This site asks a binder to satisfy two kinds of chemistry at once. Small greasy surfaces lie beside acidic and basic side chains, and exposed loop backbone needs hydrogen-bonding partners. A side chain that suits one patch may be wrong a few residues away. The target is a NUDIX hydrolase from Micromonosporaceae, and the sequence shown may be one domain of it. The binder is an antibody Fv, with a heavy and a light variable domain. Everything below, structures and outcomes alike, is a plausible prediction from a computed model, not a measurement.

Target sequence: MTVFSPRQAARVLLVDADSRVLLFHGWDPARPEHRYWFTPGGGLDPDETPAAGAARELAEETGLRLGPAEFGEPVWQETTEFSFGGRWFRQEQHFFLVRVAAWAVDTAGFDAVEQETIDTHRWWSIDELERTTERFYPTDLPELLRRVLESE

Starting binder, heavy and light chains: VH: QVHLVQSGSELKKPGASVKVSCKASGYSSKLRGAKWVRQAPGQGLEWMGWINMVSGTPAYAQGFTGRFVFSLDTSVDTAFLEISSLKTEDTGIYYCATRIHYYNSPDPNPKSYISVWGRGTLVTVSS VL: QSVLTQPPSASGTPGQSVNISCSGSSSDILLLFVYWYQQLPGTAPKLLIYRNDNRPSGVPDRFSGSKSDTSASLAISGLRSEDEADYYCATLDFIFKVYLFGGGTKLTVL

Predicted structure:
């Protein structure tokens, strides 16, 4: 019987002046061959708002420090189911758009799990995401980016 | 080369406080967070917890909440462990440690994985 | 009680091989990433093995690690007198994001 742990998360579409999005590359320690690219973000602390969680995670994972008010409203929300570390999660996640001219990622704030399971990052264009055979999440990221960047 | 330099040994009476420092030095010497490990005389290693470099948020292992406080001063690349209301069972060597991991490598298990430990600080609590 | 169980001692003679075991204290403990440390008398611990079977630079290939879902082993081949030390396994708890140490094994080289 699969037991899903409920989880709330905030994610950040961090986009540079060339309309490229920042993704981290990592793997599931219970499935080392399962490697993927994913957005900055993570689970919310108790009583933490999605915007506050996005601010905290962005600072911890990239060194970019913004206040929660700078995130606005989520540009997308979804529920996803996945496994990590041999456990299953049902996660409601809130996506925020954040624009920068450029940013040099600083991973000094990685926690112990991130230090062991994340090995690199890359700024991806939408066209690169559409052409790649590499795994990334969310799987509809190119469509999401086109919609939110055109609405700006 | 990164080194962690810990403060010198301490002799204290029960009820006192102690503050152990752990300073990063050497080439590329920025402290990336600090892990704390205790070793009582003749005993094994005991994980105390760690402190996040960016948020300054500590996480304590079970049994180390209350009298044990982790802190950082990033302006001088130094982590601190403060123990209040010292007891004789607090006697031991207190190690700080950090990890340097070259994460922008095509190999997820790179040979340059580096674990750095201080030499330890002996804290003796006796009446 | 330690989350990870190790034998309190092990012994061997120069040139022989020894294995040091490490297991979860209950069936609920899944060992995903296992680390091994060597502690020579009077010194700080030194990392020998990270993430189950990887050696950092400077660790001889006579040290090797292996694991299953619930147990792990450090193998030391070609024993030398300088290998006499305490050896600790550790694991990363992915829920609480903390490390957990085994109780340690005192290796004597006779």
């Amino acid at each position: 019987m699969t037991v899903f742990s409920p989880r709330q998360a905030a994610r950040v579409l961090l986009v540079d002046a060339d309309s490229r999005v920042l993704l981290f590359h990592g793997w599931d320690p219970a499935r080392p061959e399962h490697r993927y690219w994913f957005t900055p973000g993570g689970g919310l602390d108790p009583d933490e708002t999605p915007a506050a969680g996005a601010a905290r995670e962005l600072a911890e994972e990239t060194g970019l420090r913004l206040g929660p008010a700078e995130f606005g409203e989520p540009v997308w929300q979804e529920t996803t189911e996945f496994s990590f570390g041999g456990r299953w999660f049902r996660q409601e996640q809130h996506f925020f758009l954040v624009r920068v001219a450029a940013w040099a990622v600083d991973t000094a704030g990685f926690d112990a799990v991130e230090q062991e399971t994340i090995d690199t990052h890359r700024w991806w264009s939408i066209d690169e995401l559409e052409r790649t055979t590499e795994r990334f999440y969310p799987t509809d990221l190119p469509e999401l980016l086109r919609r939110v960047l055109e609405s700006e | 080369q990164v080194h962690l330099v810990q403060s010198g040994s301490e002799l204290k009476k029960p009820g006192a406080s102690v503050k152990v420092s752990c300073k990063a030095s050497g080439y590329s010497s920025k402290l990336r967070g600090a892990k704390w490990v205790r070793q009582a005389p003749g005993q094994g290693l005991e994980w105390m917890g760690w402190i996040n470099m960016v948020s300054g948020t500590p996480a304590y292992a079970q049994g180390f909440t209350g009298r044990f406080v982790f802190s950082l001063d990033t302006s001088v690349d130094t982590a601190f462990l403060e123990i209040s209301s010292l007891k004789t069972e607090d006697t031991g060597i207190y190690y700080c440690a950090t990890r340097i991991h070259y994460y922008n490598s095509p190999d997820p298990n790179p040979k340059s994985y580096i674990s750095v430990w201080g030499r330890g600080t002996l804290v003796t609590v006796s009446s | 009680q330690s989350v990870l169980t190790q034998p309190p001692s092990a012994s061997g003679t120069p040139g022989q091989s020894v294995n040091i075991s490490c297991s979860g204290s209950s069936s609920d403990i899944l060992l995903l990433f296992v680390y091994w440390y060597q502690q020579l008398p009077g010194t700080a611990p030194k990392l020998l093995i990270y993430r189950n079977d990887n050696r950092p630079s400077g660790v001889p290939d006579r040290f090797s690690g292996s694991k299953s879902d619930t147990s792990a082993s450090l193998a030391i081949s070609g024993l030398r007198s300088e290998d006499e030390a305490d050896y600790y396994c550790a694991t990363l708890d992915f829920i609480f994001k903390v490390y957990l140490f085994g109780g340690g094994t005192k290796l004597t080289v006779l």

Antibody residues are numbered sequentially along each chain, not by an antibody numbering scheme. In the starting model, the heavy chain covered the target loop from D106 to D111, along with E60 and the strand residues D119 to H121. The light chain covered P29, F84, R87, A112 and V113. Both chains reached E116, an acidic residue near the middle of the site. The starting design was the first baseline.

## Trial 1: light F94V

The replacement was F94V in light CDR-L3, and it ranked higher than the starting design. F94 had packed against the target's P29, F84, V113 and T117. The smaller V94 kept the first three contacts and lost T117, while light Y99 gained contact with A112. Valine is still hydrophobic, which probably suits the nonpolar P29, F84 and V113, although the contacts alone do not show why it should surpass phenylalanine. F94V was carried forward into the baseline.

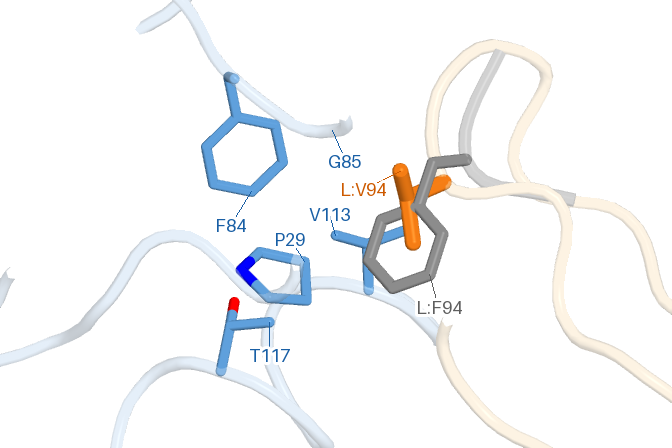
Light F94V, with the old side chain in gray, the new one in orange and target residues P29, F84, G85, V113 and T117 in blue. The close-ups each come from a single predicted structure, whose polar contacts are dashed; the description keeps to bonds found in a majority of the models.

## Trial 2: heavy A34M, R99S and Y113A

Three heavy-chain replacements were made together: A34M in CDR-H1, and R99S and Y113A in CDR-H3. The combination was a better predicted binder than the baseline. Residue 34 had no steady target contact before or after. R99 had packed on Q115 and formed a salt bridge with E116; S99 instead hydrogen-bonded to Q115. Y113 had packed on E116 and hydrogen-bonded to it, whereas A113 only grazed it.

Elsewhere, heavy R32 gained hydrogen bonds to T107, to both its backbone and its side chain, and packed on Q115. Light R51 lost its salt bridge with E116, and light Y35 no longer packed there. The design improved despite losing charged contacts at E116, which the contact changes do not fully explain, and the gain cannot be assigned to any one replacement. All three joined the baseline.

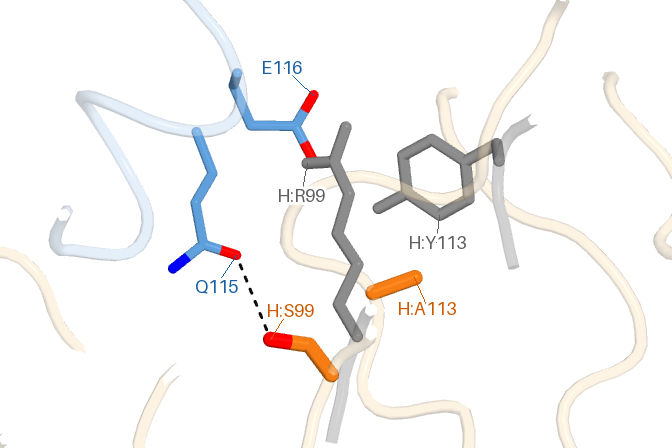
Heavy R99S and Y113A, shown with target residues Q115 and E116.

## Trial 3: heavy V54R, light F33K and light Y35R

This trial combined V54R in heavy CDR-H2 with F33K and Y35R in light CDR-L1. It ranked far lower than the baseline. V54 had packed on A108 and G109, and its backbone had hydrogen-bonded to R65. F33 had packed on P29, E116 and T117, while Y35 had hydrogen-bonded to E116. With the replacements, the model no longer placed the binder reliably, so no new contacts can be read. Putting long, positively charged side chains where V54 and F33 had met nonpolar surface may have contributed, but the trial cannot separate the three effects. The baseline was unchanged.

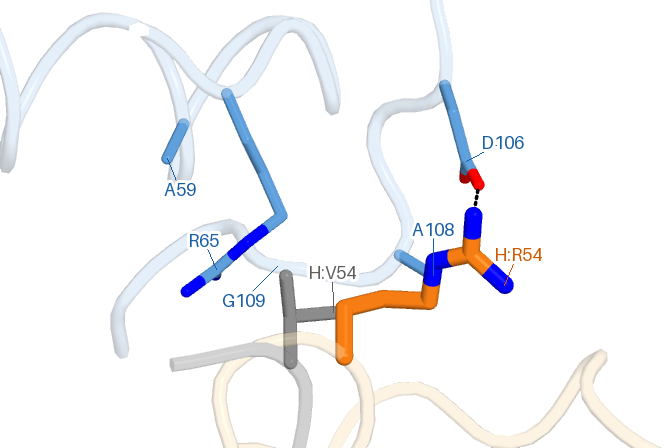
Heavy V54R, shown with target residues A59, R65, D106, A108 and G109.

## Trial 4: heavy N109R

N109R, in heavy CDR-H3, ranked level with the baseline. Neither N109 nor R109 made a steady target contact, which probably explains why a large change in size and charge mattered so little. Light F33 gained contact with W27, and light R51 formed a salt bridge with E116, but these shifts brought no clear predicted benefit. The replacement was not kept.

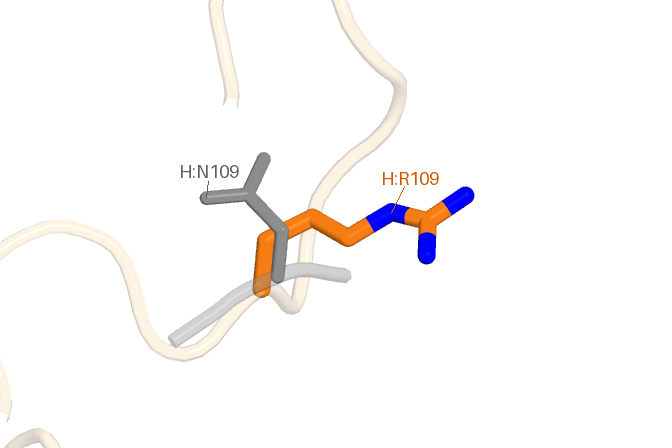
Heavy N109R, with no target residue close enough to be drawn.

## Trial 5: light I95S

In light CDR-L3, I95S made essentially no difference to the ranking. I95 had packed on the target's R87 and F89; S95 kept R87 but lost F89. Neighboring light V94 exchanged contact with P29 for contact with G85. The small, polar serine gave up some hydrophobic contact, yet the prediction barely registered it, suggesting that this position carries little of the interface. The baseline kept I95.

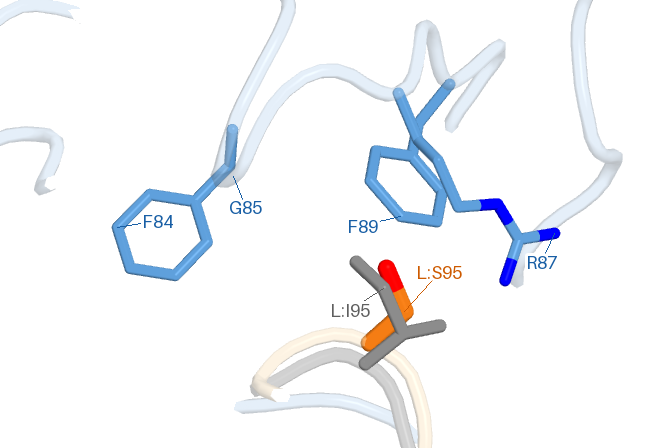
Light I95S, shown with target residues F84, G85, R87 and F89.

## Trial 6: heavy S29R, heavy S112K and light Y99R

Three replacements were combined here: S29R in heavy CDR-H1, S112K in heavy CDR-H3 and Y99R in light CDR-L3. The result was a far poorer predicted binder. S29 had only brushed A108, and R29 made no steady contact. S112 had been much more involved, packing on A112, Q115 and E116 and hydrogen-bonding to E116 through both its backbone and its side chain. K112 kept none of this. Y99 had packed on A112, while R99 of the light chain made only slight contact with A112 and E116.

Heavy S99 and H101 also lost their contacts with Q115, although light R51 gained a salt bridge with E116. Lysine is much larger than serine and may not have fitted at position 112, but the three effects remain entangled. None of the replacements was carried forward.

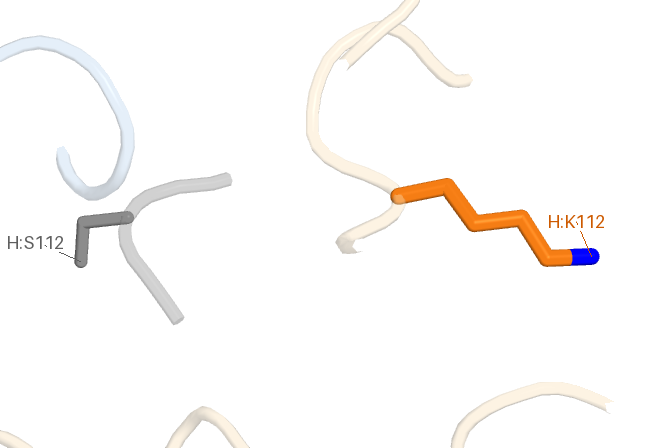
Heavy S112K, with the old binder laid onto the new pose and no target residue close enough to be drawn.

## Trial 7: heavy H101K

H101K, in heavy CDR-H3, ranked lower than the baseline. Both side chains packed on Q115 and hydrogen-bonded to its backbone, so the direct contacts do not explain the decline. The changes lay nearby: heavy S99 lost its hydrogen bond to Q115, and heavy K111 stopped packing on Q115 and E116. Those losses may have outweighed the new contact between heavy Y103 and I118 and the new salt bridge between light R51 and E116. H101 stayed in the baseline.

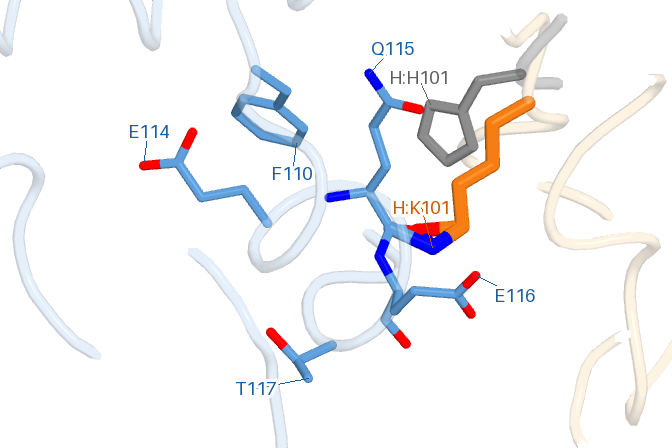
Heavy H101K, shown with target residues F110, E114, Q115, E116 and T117.

## Trial 8: light F33Y

F33Y, in light CDR-L1, adds a single hydroxyl group to the ring, and it ranked far lower. Y33 still packed on P29 and E116 and gained a hydrogen bond to W27, but it lost T117. Light Y35 and R51 made additional contacts with E116, and heavy Y103 reached I118. Against that, heavy K111 lost Q115 and E116, and heavy S112 lost A112. The added polar group may be poorly suited to this packed position, though the contacts do not account for so large a drop. F33 was retained.

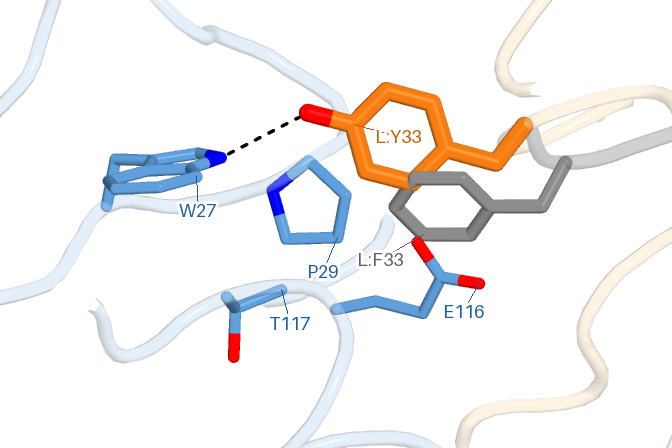
Light F33Y, shown with target residues W27, P29, E116 and T117.

## Trial 9: heavy S29E

At heavy position 29 in CDR-H1, S29E left the ranking about where it was. Serine and glutamate each made only slight contact with A108, so the added negative charge probably had little to act on. Heavy H101 gained contact with F110, without a clear effect on the outcome. The baseline still carried S29.

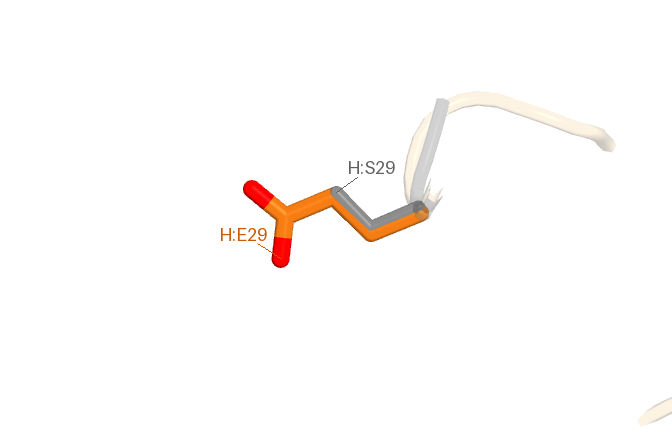
Heavy S29E, with no target residue close enough to be drawn.

## Trial 10: heavy N52L

N52L, in heavy CDR-H2, was a far poorer predicted binder. N52 had packed on E60 and G109, and its side chain had hydrogen-bonded to the backbone of G109. L52 only skimmed G109 and F110. Nearby, heavy V54 lost its backbone hydrogen bond to R65, and heavy S55 lost both its hydrogen bond to E60 and its packing there. New contacts from heavy Y103 to I118 and from light R51 and L92 to E116 did not compensate. Leucine's side chain cannot form hydrogen bonds, a likely handicap here. N52 remained.

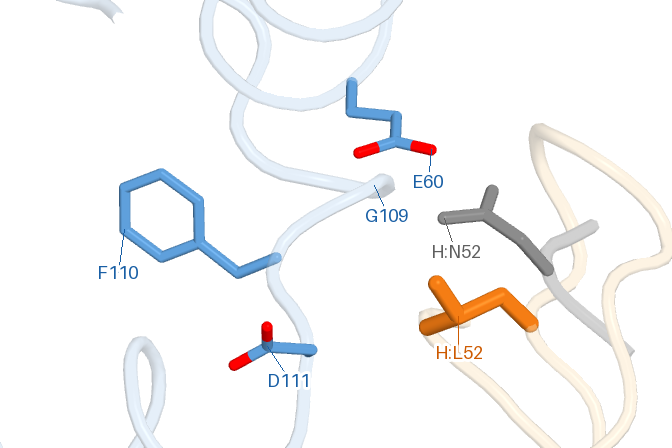
Heavy N52L, shown with target residues E60, G109, F110 and D111.

## Trial 11: light I95Y

I95Y returned to the CDR-L3 position tested earlier with serine, and it too was roughly equal to the baseline. Y95 kept the packing on R87 and F89. Light F33 gained W27, while light V94 lost P29. Since a small polar residue and a large aromatic one both left the ranking nearly unchanged, the position appears tolerant. I95 was kept.

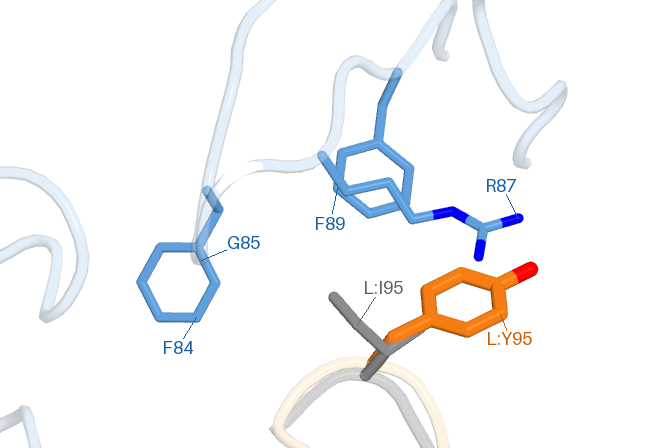
Light I95Y, shown with target residues F84, G85, R87 and F89.

## Trial 12: heavy R32F

R32F, in heavy CDR-H1, produced no meaningful change in rank. R32 had hydrogen-bonded to T107 and packed on A108 and Q115. F32 lost the hydrogen bonds, kept the packing and added F110. Heavy H101 moved its hydrogen bond from the Q115 backbone to T107, heavy S99 lost Q115, and light R51 formed a salt bridge with E116. Aromatic packing may have offset the lost polar contacts. The baseline was left as it stood, with R32.

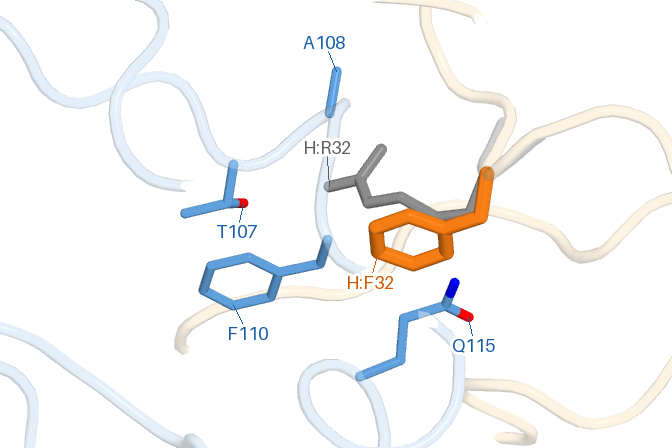
Heavy R32F, shown with target residues T107, A108, F110 and Q115.

## Trial 13: light R51Y

R51Y, in light CDR-L2, ranked lower. R51 had packed on E116, whereas Y51 made only marginal contact with E116 and W27. Heavy S99 and K111 also lost contacts with Q115. Tyrosine lacks arginine's positive charge, which probably makes it a weaker partner for the acidic E116. R51 was retained.

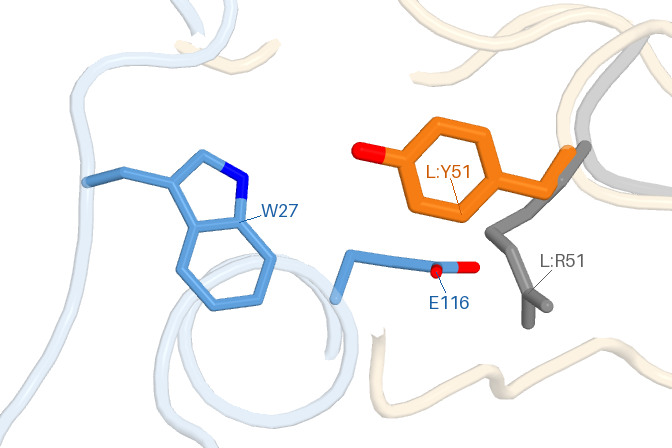
Light R51Y, shown with target residues W27 and E116.

## Trial 14: heavy K111R, heavy S112L and light L30E

The replacements were K111R and S112L in heavy CDR-H3, with L30E in light CDR-L1. Together they ranked far lower. K111 had packed on Q115 and E116, but R111 made no steady contact. S112 lost its packing and hydrogen bonds, leaving L112 with only a slight touch on E116. Light residue 30 was peripheral in both versions.

Heavy R32 also lost its hydrogen bonds to T107, and light V94 lost P29. Gains included a salt bridge between heavy K30 and D106. Leucine's greater size and lack of polarity may have been a poor match for the S112 site, but the combination prevents a firm assignment. None of the three entered the baseline.

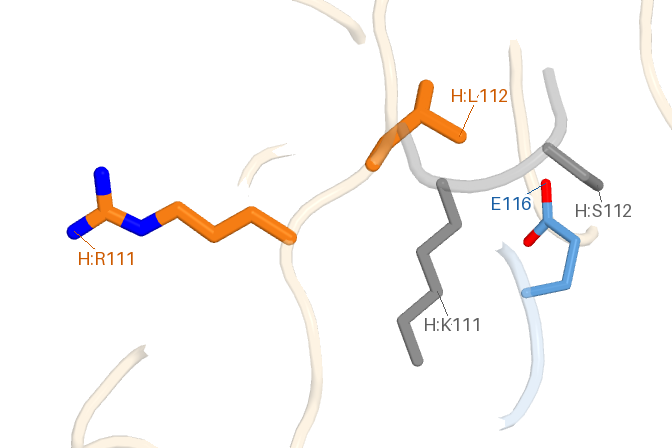
Heavy K111R and S112L, with the old binder laid onto the new pose and target residue E116 drawn.

## The final design

The overall best was the design reached in trial 2, carrying light F94V and heavy A34M, R99S and Y113A. It ranked far higher than the starting design, and its interface was modelled with confidence.

Final binder, heavy and light chains: VH: QVHLVQSGSELKKPGASVKVSCKASGYSSKLRGMKWVRQAPGQGLEWMGWINMVSGTPAYAQGFTGRFVFSLDTSVDTAFLEISSLKTEDTGIYYCATSIHYYNSPDPNPKSAISVWGRGTLVTVSS VL: QSVLTQPPSASGTPGQSVNISCSGSSSDILLLFVYWYQQLPGTAPKLLIYRNDNRPSGVPDRFSGSKSDTSASLAISGLRSEDEADYYCATLDVIFKVYLFGGGTKLTVL

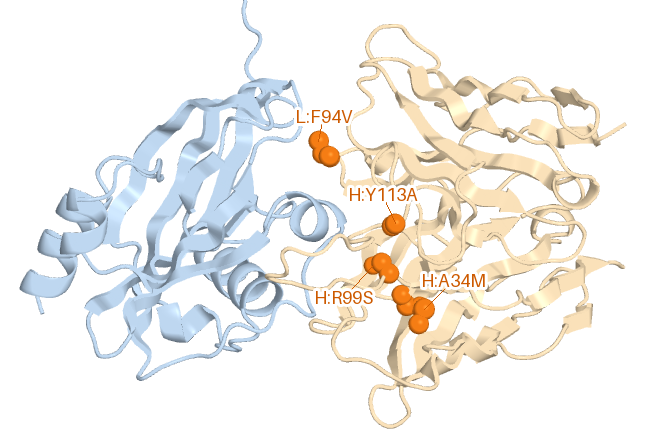
The whole final complex, with the target in pale blue, the binder in pale orange and the side chains that differ from the start as orange spheres.

## What this target wants from a binder

The predictions favor a compact hydrophobic residue at light 94, facing P29, F84 and V113, with valine preferred to phenylalanine. Light 33 favors phenylalanine: tyrosine alone was strongly disfavored, and lysine appeared in a failed combination. Heavy 52 favors asparagine, which can both pack and hydrogen-bond beside G109. Light 51 favors arginine near E116, and heavy 101 favors histidine over lysine beside Q115.

Heavy 112 seems to favor small, polar serine, since lysine and leucine each appeared in a much poorer combination, but neither was tested alone. The same caution applies to keeping heavy V54 and K111 and light Y35 and Y99. The heavy trio M34, S99 and A113 is favored only as a set.

Heavy 109 and light 95 look tolerant, as does heavy 32 toward phenylalanine and heavy 29 toward glutamate. The main things to avoid are greasy replacements where a polar side chain serves the loop backbone, and bulky or charged ones in close-packed spots. Nor should a new salt bridge to E116 be taken as a sign of success: several appeared in designs that ranked no higher.